Student: The target is an anti-sigma factor antagonist from Umezawaea: MRTVPGQDFDAERPRLRVHHRVQDGAVVVEAAGDVDMNTAADLEERLATALASDTPVVADLTGVTFLDSSGLSTLVRCHERGLRAGGSLRLVVATRAVSQPLRLTALDGLLDVYPTLEAALAA

The starting binder is a nanobody, numbered sequentially along its chain: QVQLQESGGGLVQAGGSLRLSCVASGRTEDLLARVWFRQAPGKERKFVAAIFRGITNYAESVKGRFTISRDNAKNTVHLQMNSLKPEDTAVYYCHSYSFFSDEEYWGKGTQVTVSS

Folding the sequences together gives this model.
């Protein structure tokens, strides 16, 4: 008899992983996976928590593999929250999966987008 | 599956106004945003204005003069262009993108000519 499935949780592994750290005076929120209607609320909660401080927040989206309209709306709401709190939200965008939806909606002209983490931290 | 049709272009003197329209037809429920671009002769196509779920965004060169709006009942987006300048002369294109079909849609453009 083969072993029972020990990987059932892998099929249900979170499609989005979010971590944060402090680097160079900013809170860096790193996201990996899909940002869609099933995961966007988690990203929003994590960004909102980071934006509650008066330090810059960098959302590192280089690990995001898919971004739909729910994800786009979340980024806009977090951007607006940062402005109201007197802080800022900077986005690191390096992959087509994120850059194309932003470009195709023209949100790349509204949001504060950087091609690398180094650029976002130096802003 | 989606067709975009611009209208409202024409010849106008500097300081004048025009109102462009972009009507979408077909399967329009999945369109994300409606974006206006313009292309002057010999130049690259440049962003003008966008509307996404009521959120508007404008190129710096048109802020305060142009207003984008959406009439959902008619599946139409308008670009109200006031205080027009000769440098606004261009073909204006309507653009949208659908996640459902993963396709970009462009209209054929409408000419705006602003004489000094």
């Amino acid at each position: 008899m083969r072993t029972v499935p020990g990987q059932d949780f892998d099929a249900e592994r979170p499609r989005l992983r979010v971590h944060h750290r402090v680097q160079d005076g900013a809170v860096v929120v790193e996201a990996a996976g899909d940002v869609d209607m099933n995961t966007a609320a988690d990203l929003e909660e994590r960004l909102a928590t980071a934006l509650a401080s008066d330090t810059p927040v960098v959302a590192d989206l280089t690990g995001v593999t898919f971004l739909d309209s729910s994800g786009l709306s979340t980024l806009v709401r977090c951007h607006e929250r940062g402005l109201r709190a007197g802080g800022s939200l900077r986005l690191v965008v390096a992959t087509r999966a994120v850059s194309q939806p932003l470009r195709l909606t023209a949100l790349d002209g509204l949001l504060d987008v950087y091609p690398t983490l180094e650029a976002a931290l130096a802003a | 599956q989606v067709q975009l049709q611009e209208s409202g272009g024409g010849l106008v003197q500097a300081g004048g106004s025009l109102r462009l329209s972009c009507v979408a037809s077909g399967r329009t429920e999945d369109l994300l945003a409606r974006v206006w671009f313009r292309q002057a002769p010999g130049k690259e196509r440049k962003f003008v204005a966008a509307i996404f779920r009521g959120i508007t965004n404008y190129a710096e060169s048109v802020k305060g003069r142009f207003t984008i709006s959406r009439d959902n009942a008619k599946n139409t987006v308008h670009l109200q262009m006031n205080s027009l300048k000769p440098e606004d002369t261009a073909v204006y294109y309507c653009h949208s993108y659908s996640f459902f079909s993963d396709e970009e849609y462009w209209g054929k453009g409408t000419q705006v000519t602003v004489s000094s």

How does it sit?

Tutor: Its CDRs and framework F47 cover a mostly helical patch, spanning the target's L67 to V76 and P101 to L107. All structures and binding effects here are computed, not measured. Each step is compared with the best design so far, the reference.

Student: First is L32H/F99L. In CDR1, L32 touches the target's S69 and T105; in CDR3, F99 touches target L67, D68, S69 and P101. Does the variant retain less predicted affinity?

Tutor: No, about the same, so the reference stays. Both positions lose contacts, but L99 reaches target L72 and the binder's D102 pairs with target R96, perhaps compensating.

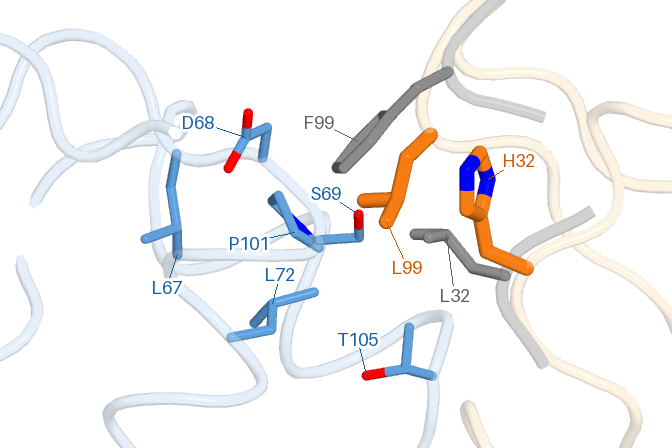
L32H/F99L near target S69, P101 and T105, with old side chains gray, new ones orange and target residues blue. In every panel, a dashed line is a polar contact in that particular model; the description keeps to bonds found in a majority of the models.

Student: I55→V shortens a CDR2 residue resting on target V76. Is the interaction likely to be reinforced?

Tutor: Yes, likely reinforced, and this becomes the reference. Valine keeps the same hydrophobic partner, so the contacts leave the gain unexplained.

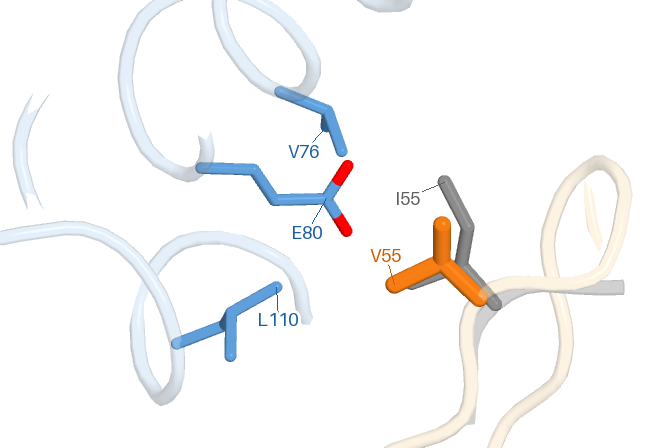
I55→V beside target V76, E80 and L110.

Student: Would R53D/G54D help or hurt? In CDR2, R53 hydrogen-bonds to target S69 and S73, while G54 has no lasting contact.

Tutor: Help, by prediction, and both carry forward. D53 only grazes S73, but the binder's F52 gains target T105 and V55 gains target L110. Negative charge may suit the nearby target R77, though neither substitution is tested alone.

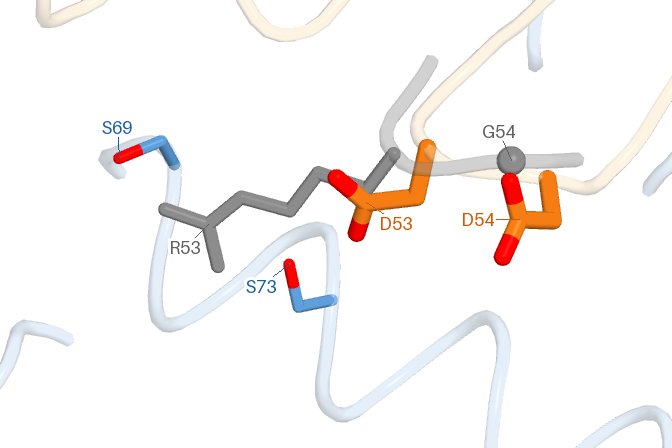
R53D/G54D with target S69 and S73.

Student: Next is A33T/F100R. CDR1's A33 lies against target T105, and CDR3's F100 makes no steady contact. Is less affinity predicted?

Tutor: Yes, it retains less, so the reference stands. T33 still meets T105 and R100 finds no partner. The binder's V55 loses target L110, but the cause is unclear.

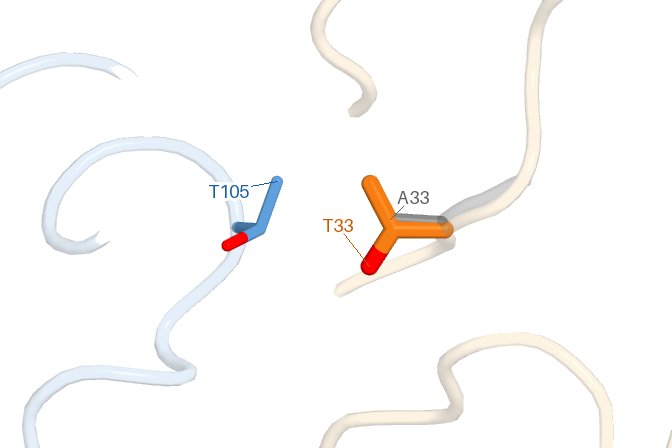
A33→T beside target T105.

Student: In CDR3, Y97 leans on target L104, and F99 on target D68, S69, L72 and P101. Is Y97F/F99L likely to reinforce the interaction?

Tutor: No, likely undermined severely. F97 keeps L104, while L99 keeps only D68. Since F99→L was tolerated in another pairing, the missing tyrosine hydroxyl may matter, but that is an inference.

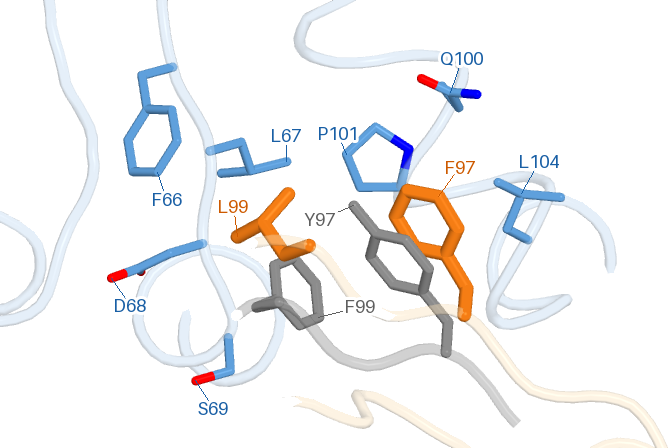
Y97F/F99L with target D68, S69, P101 and L104.

Student: Would F52G/F99L help or hurt? CDR2's F52 lies among target L72, S73, V76, T105 and L107, and F99 sits as before.

Tutor: Hurt badly, the predictions say, with no reliable binding arrangement. Glycine probably leaves that largely hydrophobic patch unfilled, although F99→L may contribute.

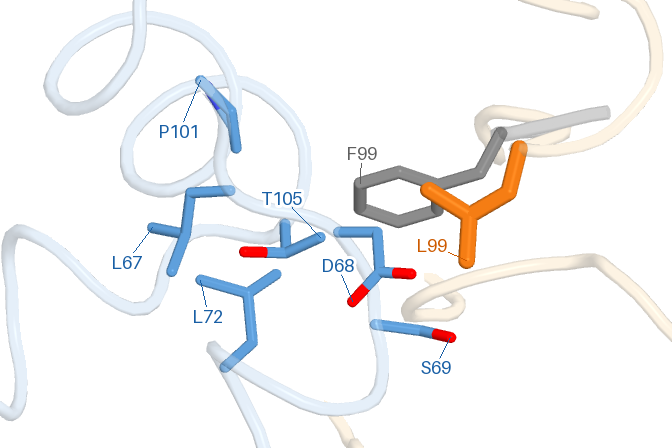
F99→L, overlaid on the earlier pose, near target S69, L72 and P101.

Student: L32G/Y97N alters the binder's contacts with target S69 and L104, respectively. Does it retain less predicted affinity?

Tutor: Yes, far less, and its placement becomes uncertain. Asparagine probably covers L104 poorly, and glycine may loosen CDR1; the two effects cannot be separated.

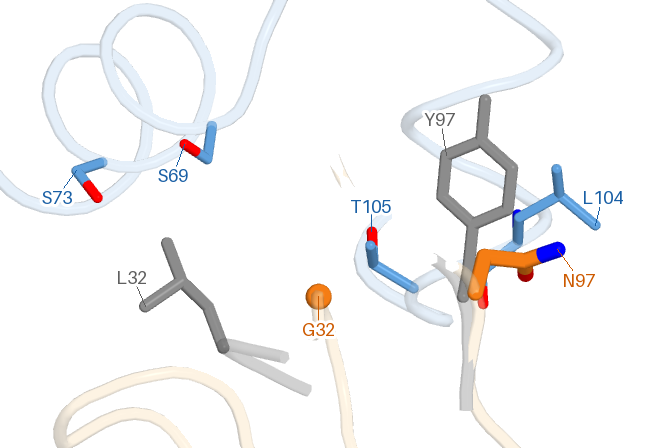
L32G/Y97N, overlaid on the earlier pose, near target S69 and L104.

Student: CDR2's N57 touches target L110. Is N57→S likely to reinforce the interaction?

Tutor: No, likely undermined. Serine only brushes target A106 and L110, suggesting it is too short.

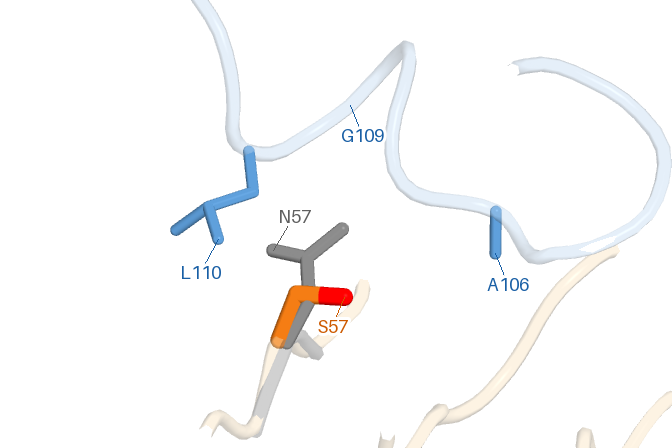
N57→S with target A106, G109 and L110.

Student: Would L32D/F100R help or hurt? The binder's L32 still meets target S69, and its F100 lacks a steady partner.

Tutor: It is predicted to help, giving a new reference. D32 just skims S69, and R100 skims target F66. The pose shifts, bringing the binder's F47 and A50 onto target T105 as A33 loses its grip there. That reseating may explain the gain.

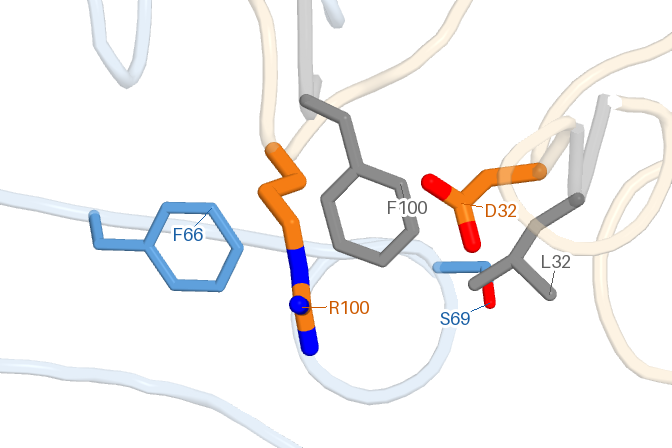
L32D/F100R near target F66 and S69, with the old binder overlaid on the new pose.

Student: The binder's Y97 now covers target Q100, P101 and L104, and F99 spans target F66 to S69, L72 and P101. Does Y97L/F99L retain less predicted affinity?

Tutor: Yes, less, so neither is kept. L97 loses Q100, L99 covers less, and the binder's D32 approaches the like-charged target D68. Losing tyrosine's reach is one plausible cause.

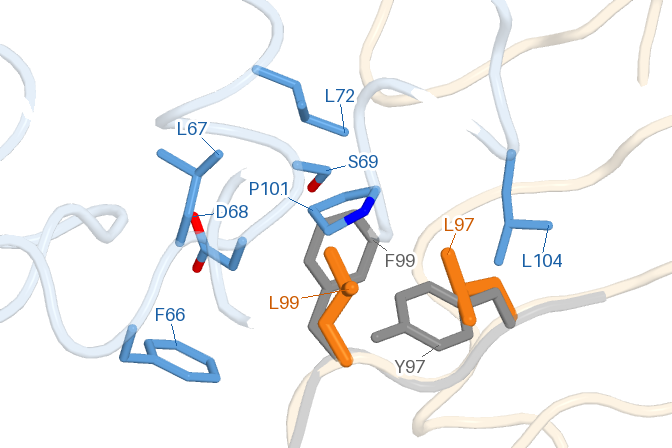
Y97L/F99L with target F66, D68, P101 and L104.

Student: The binder's N57 now hydrogen-bonds to the backbone of target T105 and A106 and touches L107. Is N57→S likely to reinforce this interaction?

Tutor: No, likely undermined by a large margin. Serine keeps only the T105 bond. Asparagine's longer amide seems better able to engage this stretch.

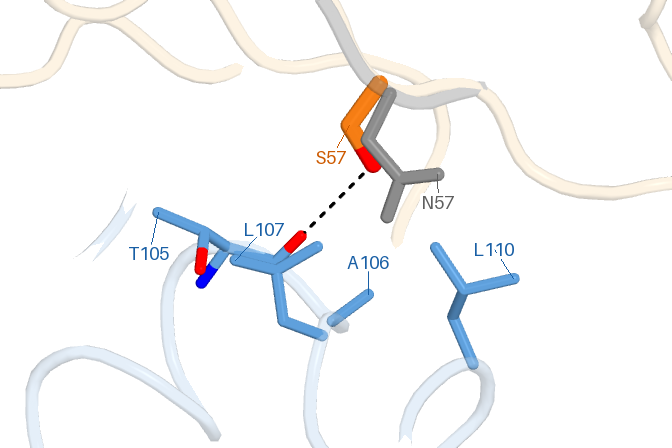
N57→S with target T105, A106 and L107.

Student: Would A33T/S101R help or hurt? The binder's A33 hardly reaches target T105, and CDR3's S101 has no stable contact.

Tutor: Help, as modelled, and both join the reference. T33 packs against T105, while R101 stays unpartnered. Threonine may fill room opened by the shifted pose, which would explain its different showing earlier, but it is never tested alone.

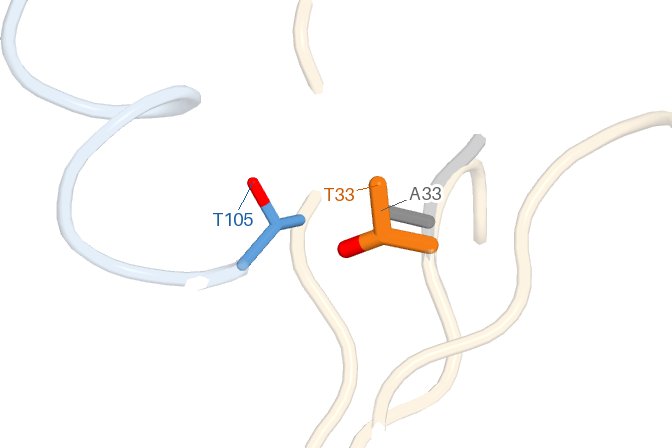
A33→T next to target T105.

Student: CDR3's E104 rests on the target's L104. Does the E104→F variant retain less predicted affinity?

Tutor: Yes, far less, with no dependable pose. The ring may be too bulky, and it removes a negative charge near target R103.

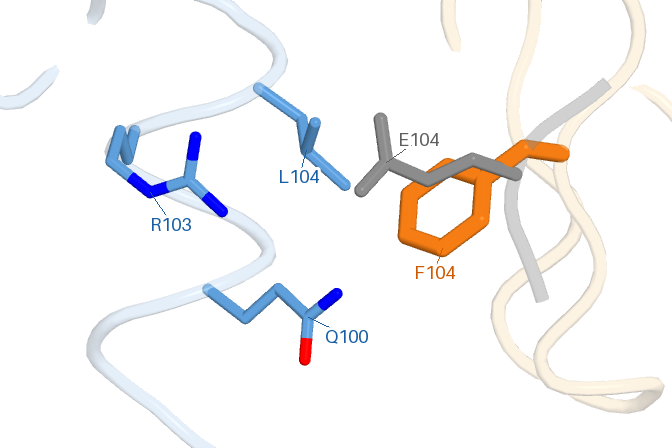
E104→F with target Q100, R103 and L104.

Student: The binder's F52 contacts target L72, T105 and L107, and its R100 grazes target F66. Is F52D/R100S likely to reinforce the interaction?

Tutor: No, likely undermined heavily, and no convincing complex emerges. Burying a charge among leucines is the probable cost, though R100→S could contribute.

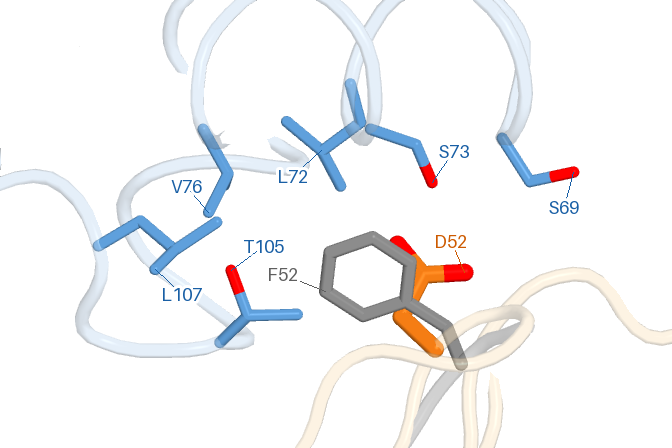
F52→D, overlaid on the earlier pose, near target L72, T105 and L107.

Student: Would F99N/R100P help or hurt? The binder's F99 touches target F66 to S69 and P101; R100 still grazes F66.

Tutor: Neither, really, in the predictions, so the reference stays. Both new residues touch F66, and N99 hydrogen-bonds to the backbone of target L67 and A97, perhaps offsetting the lost ring.

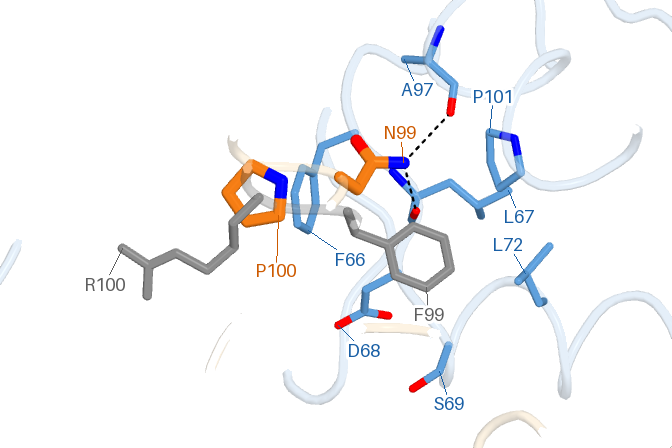
F99N/R100P with target F66, L67 and A97.

Student: F99→A trims that same ring, with the same target neighbors. Is less affinity predicted?

Tutor: No, it holds more and is kept. A99 touches just target F66 and D68, while the binder's D32 gains a hydrogen bond to target S69's backbone. Less bulk may let CDR1 settle, despite D32 nearing the negative D68.

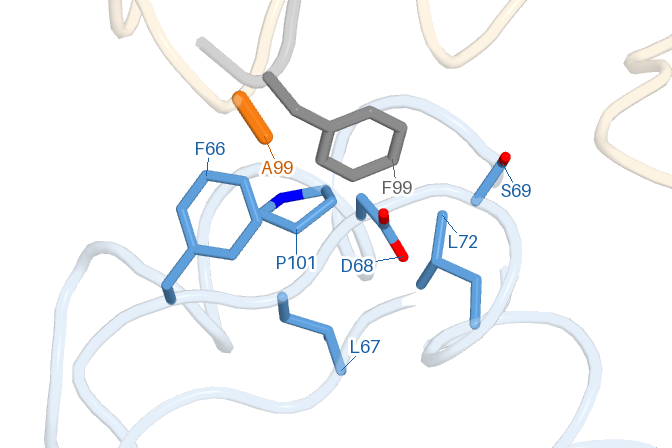
F99→A with target F66, D68 and S69.

Student: Which design is best overall?

Tutor: That last one, predicted to bind far better than the start, with a confidently modelled interface. It carries L32D/A33T/R53D/G54D/I55V/F99A/F100R/S101R: QVQLQESGGGLVQAGGSLRLSCVASGRTEDLDTRVWFRQAPGKERKFVAAIFDDVTNYAESVKGRFTISRDNAKNTVHLQMNSLKPEDTAVYYCHSYSARRDEEYWGKGTQVTVSS

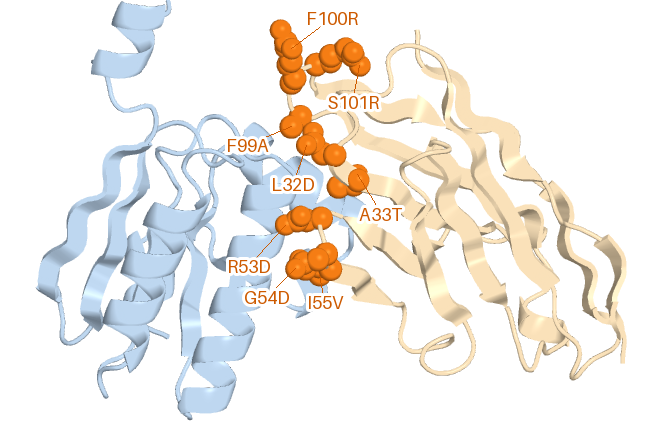
The final complex, target pale blue and binder pale orange, with changed side chains as orange spheres.

Student: What does this target want from a binder?

Tutor: The predictions favor hydrophobic cover at the center: the binder's F52 on target L72, V76 and L107, V55 on V76, and Y97 across target P101 and L104. The binder's T33, F47 and A50 surround target T105, and N57 supplies an amide to its backbone.

Around the edge they favor acidic side chains, with the binder's D54, D102 and E104 pairing with target R77, R96 and R103, respectively. Binder position 99 does best with a small alanine.

They argue against serine at binder position 57 and phenylalanine at 104. Replacing F52 or Y97 also looks costly, although that evidence comes only from paired substitutions.